Designing a minibinder for the Thoeris protein ThsB

How can a small protein grip a surface that mixes exposed aromatic rings, charged side chains and polar loops? That is the problem posed by this site on the TIR-like domain of bacterial ThsB: covering nonpolar surface without stranding polar groups away from water. Nothing here is measured in a lab, and structures and outcomes alike are computed.

Target sequence: MPSNYSIFYVDEPFNEYAAGALIQRDYFFYNQLKTWKTQDEQFLFDDIHAKKYDVRDGSDWEGVLKPRIKERLNRADNIILILSEDTFQSRSLKEELEYGIGRLRLPVIVIYTEIREKKDMLVSGKNNMNFKVHYFWNKLPLFKKLKSQVPVLHVPFNKEMVAKALKKNNFVKNTHIKPNNYMLTM

Starting binder: LLPLDPPDDDDDMSEETTLENIAMYEAIVAAGDAAGDDSADIQLNRRTLPATRAYLPRKRARDA

The two are predicted to dock like this:
């Protein structure tokens, strides 16, 4: 089972044990993945942050957070990018993408929190991403650039599609599939 | 697993497709506004519409 490094936005400093943390920004969606894993043994989410989500806790960036991020990425088999409008604000995103994709060549599963169905990601009747997806890519130029270097699986935020994505062993470090953008067939 | 068509042309939507999508997003936003719908889906359509409109003059200039 691949170890997943999740990327998502929270206001910093973030403490996952504080009141209100479970609905703070995109931690809500990350917590949903954890909940699905708890409720369903076929939901193969192997969370690299499971002991504690502390990569945005207000500690010193150079001496503590950056090394902690890199250490976890070194152990990860892929990246789960939990993508929303809030992703554009992330301070740590640059380091996570440059090290995780640029240096480590980790494949990426992108979960679009604001899109519920596969058909809402494609141009009707075609295999091209629609303007909704391009809206996000154009707001994330570093990701847009780096994603061409690895296989990337694009998934709407719905449990069955995410569960299928997590079962795909093509999206792990050292995979043989060609760098490209992919979707599930159904 | 479906490999998508090469993304290096994904910013190069046809003018026809761009115009069709503008009309579609306008209709979705208008219906959402009339219903008072502030769901995430409608909000994404609201954000996508001006970006899609802005693409049209870039496409026309590229094709000229």
């Amino acid at each position: 089972m691949p170890s997943n490094y999740s990327i998502f936005y929270v206001d910093e400093p973030f403490n996952e044990y504080a009141a209100g943390a479970l609905i703070q920004r995109d931690y809500f969606f990350y917590n949903q993945l954890k909940t699905w894993k708890t409720q369903d043994e076929q939901f193969l989410f192997d969370d690299i942050h499971a002991k504690k989500y502390d990569v945005r806790d207000g500690s010193d960036w150079e001496g503590v957070l950056k090394p902690r991020i890199k250490e976890r990425l070194n152990r990860a088999d892929n990246i789960i990018l939990i993508l929303s409008e809030d992703t554009f604000q992330s301070r740590s995103l640059k380091e996570e993408l440059e090290y995780g994709i640029g240096r480590l060549r980790l494949p990426v599963i992108v979960i679009y929190t604001e899109i519920r169905e596969k058909k809402d990601m494609l141009v009707s009747g075609k295999n091209n991403m629609n303007f909704k997806v391009h809206y996000f890519w154009n707001k994330l130029p570093l990701f847009k650039k780096l994603k061409s270097q690895v296989p990337v699986l694009h998934v709407p935020f719905n449990k069955e599609m995410v569960a299928k994505a997590l079962k795909k062993n093509n999206f792990v470090k050292n995979t043989h599939i060609k760098p490209n953008n992919y979707m599930l067939t159904m | 697993l479906l490999p998508l068509d090469p993304p290096d042309d994904d910013d190069d939507m046809s003018e026809e497709t761009t115009l069709e999508n503008i009309a579609m997003y306008e209709a979705i936003v208008a219906a959402g506004d009339a219903a008072g719908d502030d769901s995430a889906d409608i909000q994404l359509n609201r954000r996508t519409l001006p970006a899609t409109r802005a693409y049209l003059p870039r496409k026309r200039a590229r094709d000229a």

The binder has 64 residues, with a long N-terminal loop ahead of its helices. Each variant is compared with the reference, the best design so far. Edits are always in the binder, and the target's residues are marked as such.

1. What follows from L4N with L44I? Loop residue L4 touches target M129 and N181 to M183, while L44 in helix 2 meets target E114, I115, K132, Y135 and F136. Prediction: The pair is strongly deleterious, leaving no reliable pose. Lost nonpolar contact at 4 or altered shape at 44 could be responsible.

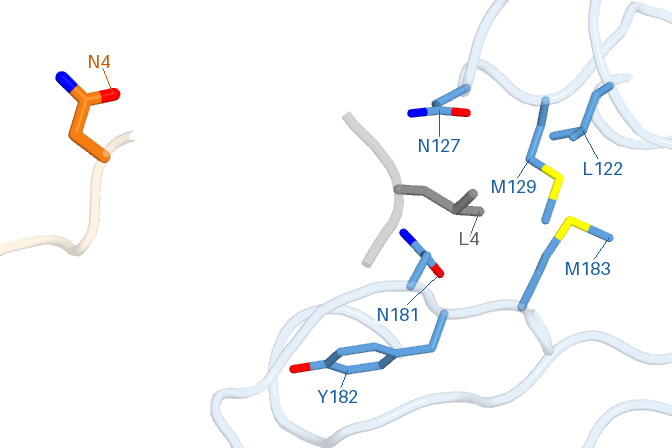
L4N is laid onto the earlier pose near target M129, Y182 and M183, with the old side chain gray, the new one orange and the target blue. The close-ups each come from a single predicted structure, whose polar contacts are dashed; the discussion ignores those that don't recur across predictions.

2. What about D10N with D11P, both in the loop? D10 has no consistent partner, while D11 hydrogen-bonds to target H134 and forms a salt bridge with target K144. Prediction: The variant ranks worse, and its placement is uncertain. Proline cannot replace those side-chain bonds, though either edit may contribute.

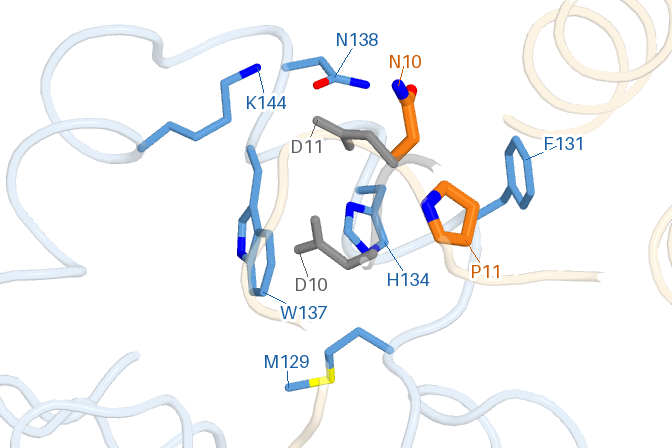
D10N and D11P are shown near target H134, W137 and K144.

3. How does D5E fare? In the loop, D5 shares a backbone hydrogen bond with target N127. Prediction: The edit is neutral. E5 rests against that asparagine instead, and the longer acid apparently offers no net advantage.

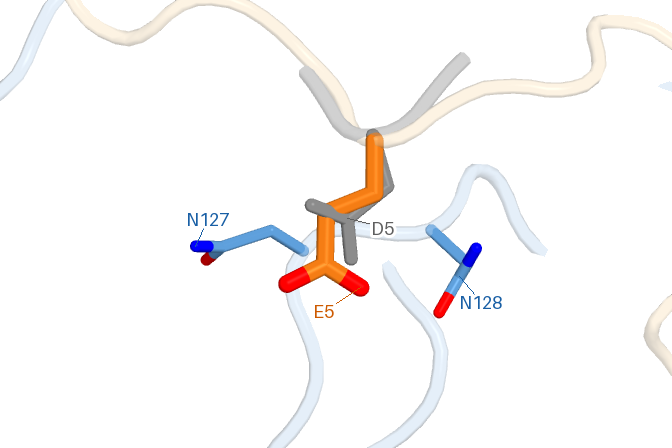
D5E is shown beside target N127 and N128.

4. What do P3D and A54E do? Loop residue P3 touches target Y182, and A54 in helix 2 has no regular partner. Prediction: The variant binds more tightly in the model and becomes the reference. D3 forms a salt bridge with target K168 and a backbone bond with target T185, while E54 stays clear. The new loop bonds are a plausible cause, but neither edit is tested alone.

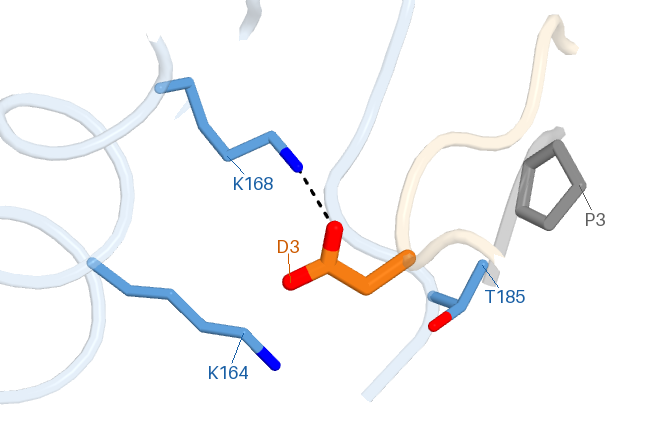
P3D is shown near target K168 and T185, with the old binder laid onto the new pose.

5. What happens with D8H and L44I? Loop residue D8 contacts target N127, partly through a backbone bond, and L44 now touches target K132 and F136. Prediction: Predicted affinity is about unchanged, so the reference stays. H8 reaches target L122, M129 and N181 to M183, and I44 adds target E114 and I115, without net benefit. Isoleucine's tolerance here casts suspicion on L4N in the first variant.

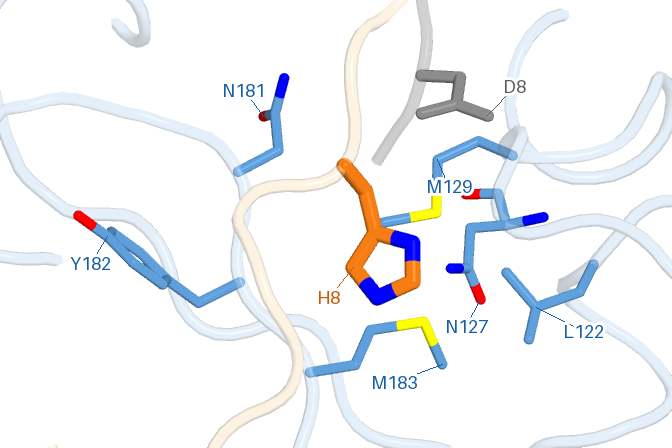
D8H is shown near target N127, M129 and N181, with the old binder laid onto the new pose.

6. How do D12R and L44Y compare? Loop residue D12 only grazes target N128, while L44 lies against target K132 and F136. Prediction: The variant ranks far worse, with no dependable pose. Tyrosine may be too bulky, or arginine may be unwelcome near this lysine-rich surface.

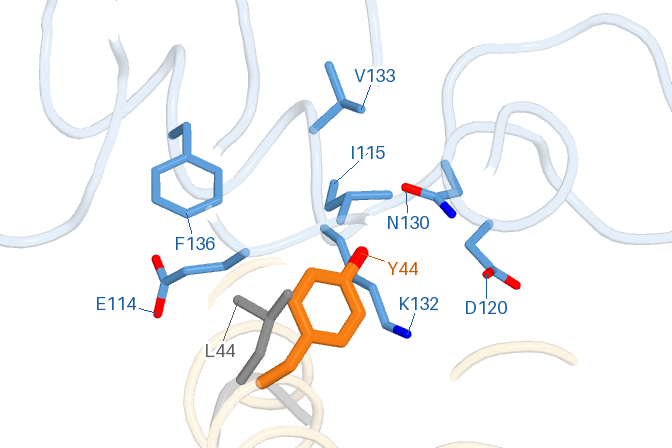
L44Y is laid onto the earlier pose near target I115, K132 and F136.

7. What comes of L1M with A51F? L1, at the loop's tip, now has no lasting contact, and A51 in helix 2 touches target Y135. Prediction: The pair is beneficial and is carried forward. M1 remains free, whereas F51 meets target F131, H134, Y135 and N138. The ring probably covers aromatic surface that alanine cannot reach, although it is not tested alone.

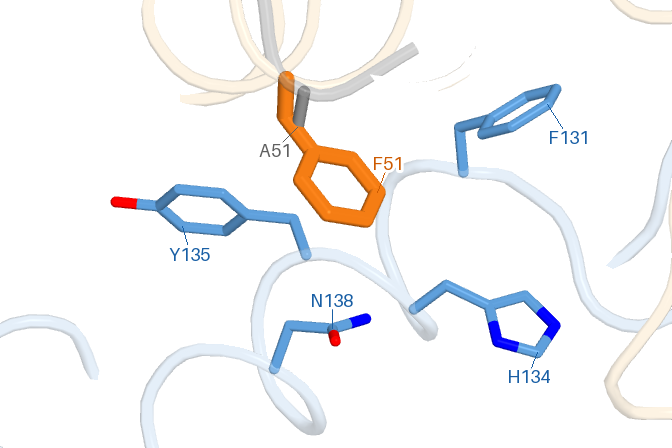
A51F is shown with target F131, H134, Y135 and N138.

8. What about D5I with N21G? D5 now pairs with target K118, bonds to the backbone of target M183 and touches target T185. N21 in helix 1 touches target F131. Prediction: The edits are harmless but bring no gain. The pose shifts, I5 settles against target M129 and N181 to M183, and G21 loses contact. New packing may offset the losses.

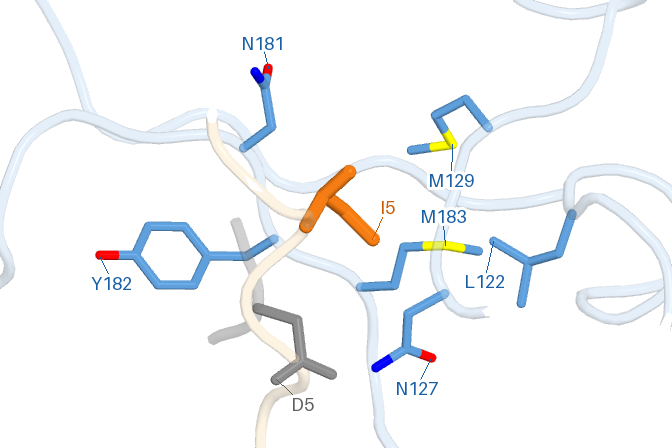
D5I is shown near target M129, Y182 and M183, with the old binder laid onto the new pose.

9. How do D3N and F51Y fare? D3 now holds target T185 by a backbone bond, and F51 meets target F131, H134, Y135 and N138. Prediction: The variant ranks about the same. N3 keeps the bond and Y51 keeps those neighbors, suggesting that the charge at 3 is dispensable and a hydroxyl fits at 51.

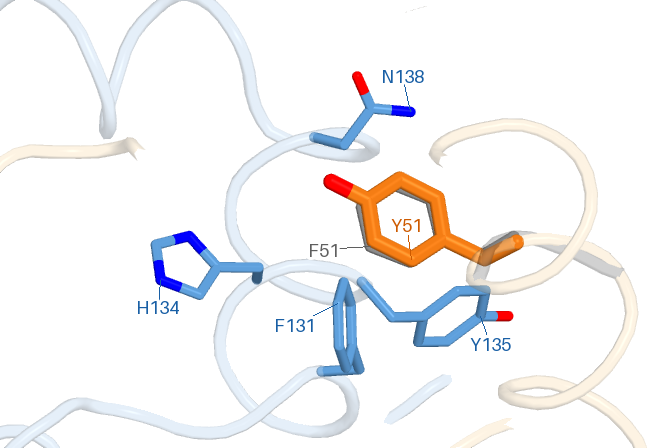
F51Y is shown with target F131, H134, Y135 and N138.

10. What does M13F do? Loop residue M13 lies against target V123, N130 and F131. Prediction: Predicted affinity rises, making this the reference. F13 touches target V123, F131 and H134, and binder P7 gains contact with target Y182 and M183. A rigid ring likely suits these aromatic neighbors better than flexible methionine.

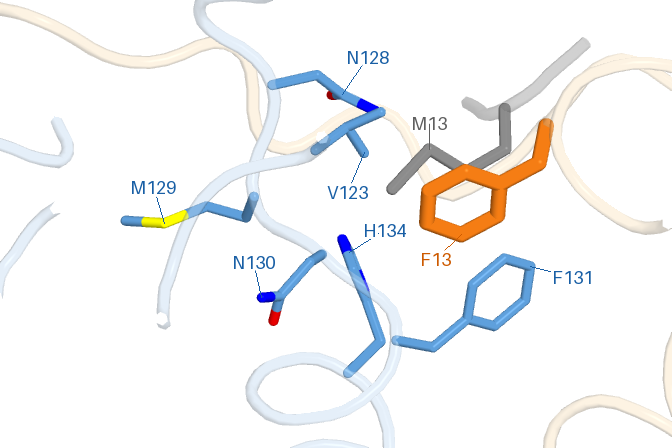
M13F is shown near target V123, F131 and H134.

11. What follows from P7H with N21F? Loop residue P7 nestles among target N127, M129 and N181 to M183, while N21 touches target F131. Prediction: The pair is harmful. H7 hydrogen-bonds to target N127 and N181, and F21 adds target V123 and N130, but binder L2 and D8 lose backbone bonds. Proline may be needed to shape the loop, though N21F could share the blame.

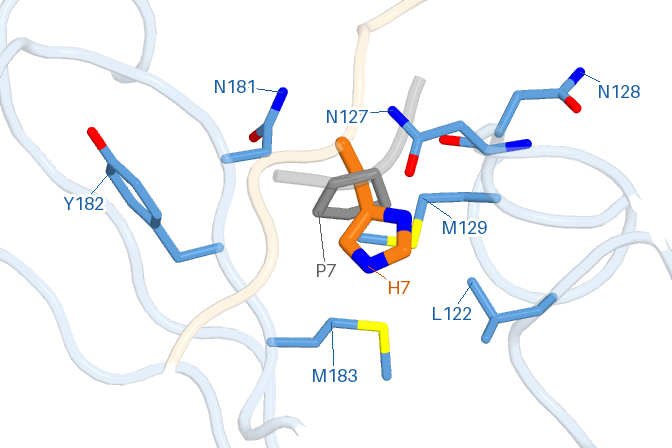
P7H is shown near target N127, M129 and N181.

12. And D10Y? D10 only brushes target N128 and H134. Prediction: The variant is expected to bind more weakly. Y10 reaches target M129, H134, W137 and N181, but binder D8 loses its backbone bond to target M129 and binder D9 leaves target W137. The ring seems to displace its neighbors.

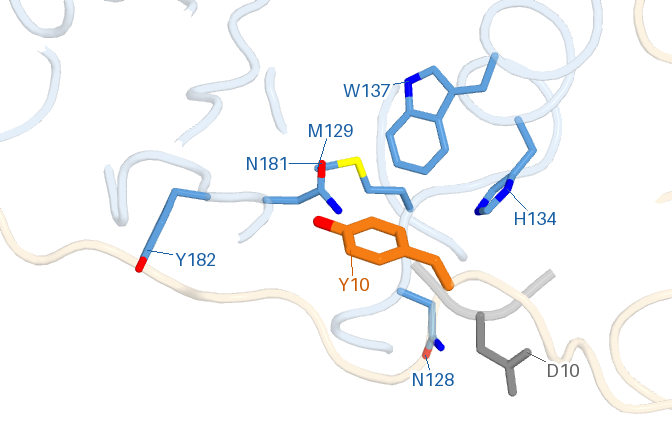
D10Y is shown near target M129, H134, W137 and N181.

13. What happens with P7Q and T17N? P7 sits among target N127, M129 and N181 to M183, and T17 in helix 1 hydrogen-bonds to target K126. Prediction: Predicted affinity falls. Q7 bonds to target N127 and N181, but N17 scarcely reaches the target and binder D8 loses its backbone bonds. Both replacements of P7 coincide with disruption next door, supporting a shaping role without isolating it.

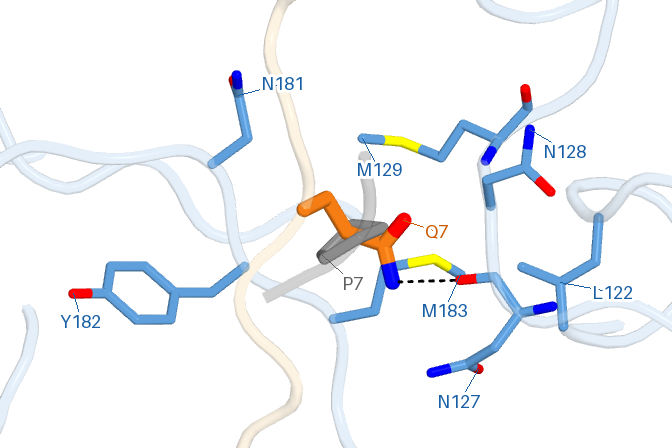
P7Q is shown near target N127, M129 and N181.

14. What do L44A and Y55I do in helix 2? L44 meets target E114, I115, K132, Y135 and F136, and Y55 touches target F131. Prediction: Together they are severely deleterious, and no pose is trustworthy. Both edits shrink a contacting side chain, which probably leaves gaps.

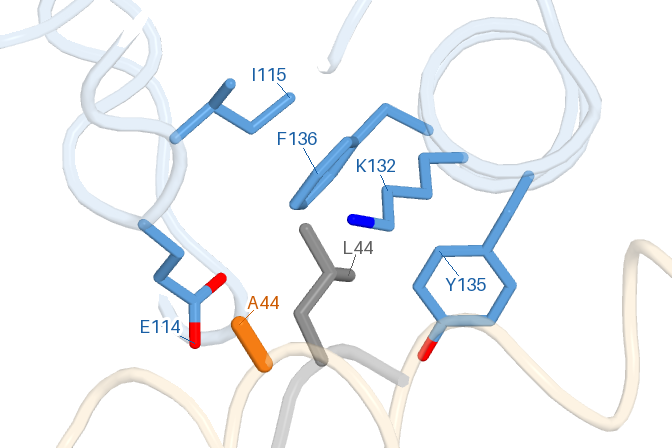
L44A is laid onto the earlier pose near target I115, K132, Y135 and F136.

15. How about L4W with F51W? L4 now touches target F171 and Y182, while F51 meets target F131, H134, Y135 and N138. Prediction: The variant ranks worse. W4 adds target K168, N170 and I177, but W51 loses target H134, and binder D5 loses its salt bridge to target K118. Tryptophan may be oversized at either position.

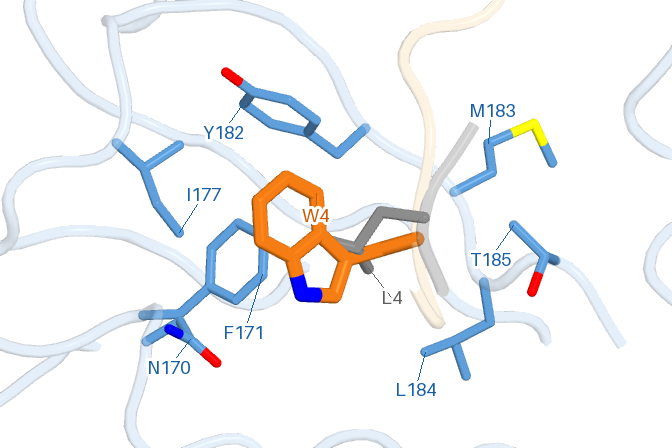
L4W is shown near target F171, I177 and Y182.

16. What comes of Y25W? In helix 1, Y25 rests against target F131 and K132. Prediction: The edit is very harmful. W25 keeps both partners, but binder L44 and R47 lose interactions with target Y135, and binder T48 moves from target F131 to Y135. The larger ring may push helix 2 out of place.

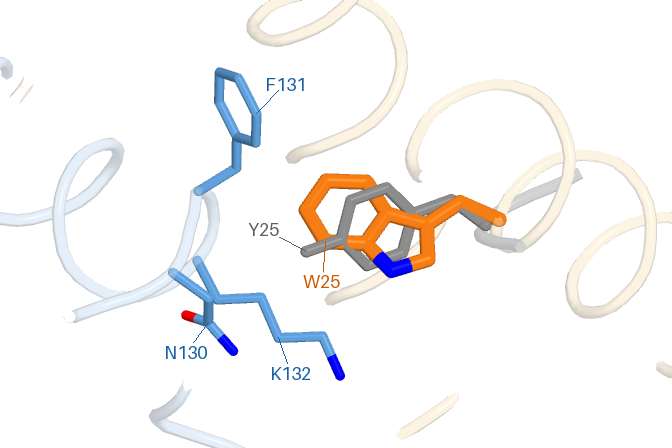
Y25W is shown with target N130, F131 and K132.

17. How do D8S and D41E fare? D8 touches target N128 and bonds to the backbone of target N127 and M129. D41 in helix 2 forms a salt bridge with target K132. Prediction: The pair is helpful and is kept. S8 retains the backbone bonds and adds a hydrogen bond to target N128, while the longer E41 pairs with target R116 instead. Either change could explain the gain.

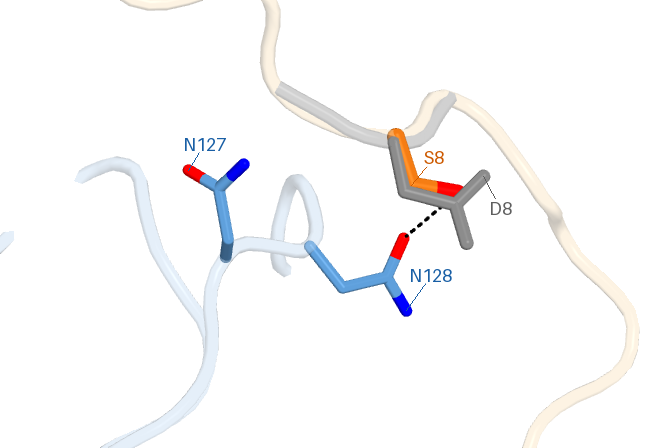
D8S is shown beside target N127 and N128.

18. What about D10R with F13L? D10 skims target N128 and H134, while F13 contacts target V123, N130, F131 and H134. Prediction: Predicted affinity falls sharply. R10 makes a backbone bond to target H134, but L13 no longer reaches that residue. Binder S8 loses its hydrogen bond to target N128, and binder D11 its salt bridge to target K144. The missing ring and the reversed charge are both plausible causes.

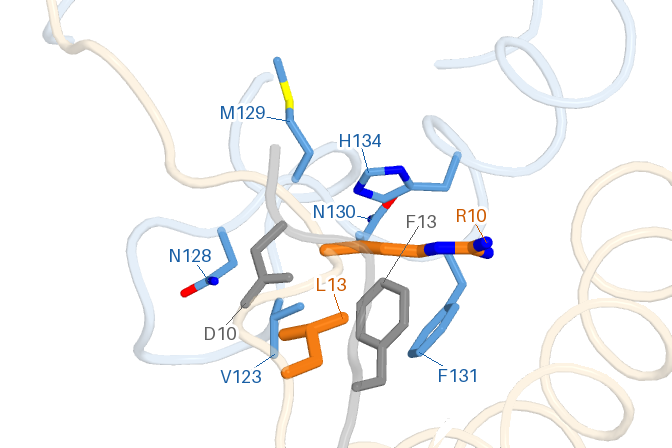
F13L and D10R are shown near target V123, N128, F131 and H134.

The best design is variant 17, which carries L1M, P3D, D8S, M13F, D41E, A51F and A54E. It ranks far better than the start, and its interface is predicted with confidence.

Final binder: MLDLDPPSDDDDFSEETTLENIAMYEAIVAAGDAAGDDSAEIQLNRRTLPFTREYLPRKRARDA

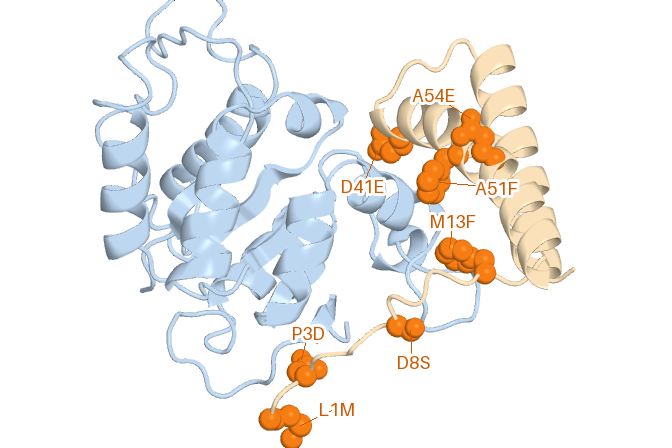
The final complex shows the target in pale blue and the binder in pale orange, with side chains that differ from the start as orange spheres.

What does this target want? The predictions favor a nonpolar cover around target F131 and Y135: phenylalanine at binder position 13, phenylalanine or tyrosine at 51, tyrosine at 25 and 55, and a medium aliphatic side chain at 44. They favor a loop that makes backbone bonds to target N127, M129, M183 and T185, with leucine at 4, proline at 7 and a small polar residue at 8. Charges complement the rim, where binder D5, D9, D11 and E41 meet target K118, K147, K144 and R116 respectively, and binder R47 meets target E85 and E114.

The predictions argue against tryptophan at 25 and tyrosine at 10. Less certainly, because those edits come in pairs, they also disfavor replacing binder L4, P7 or D11, greatly resizing binder L44, and adding arginine to the acidic loop. Extra contacts at one position often fail to pay when neighboring residues lose theirs.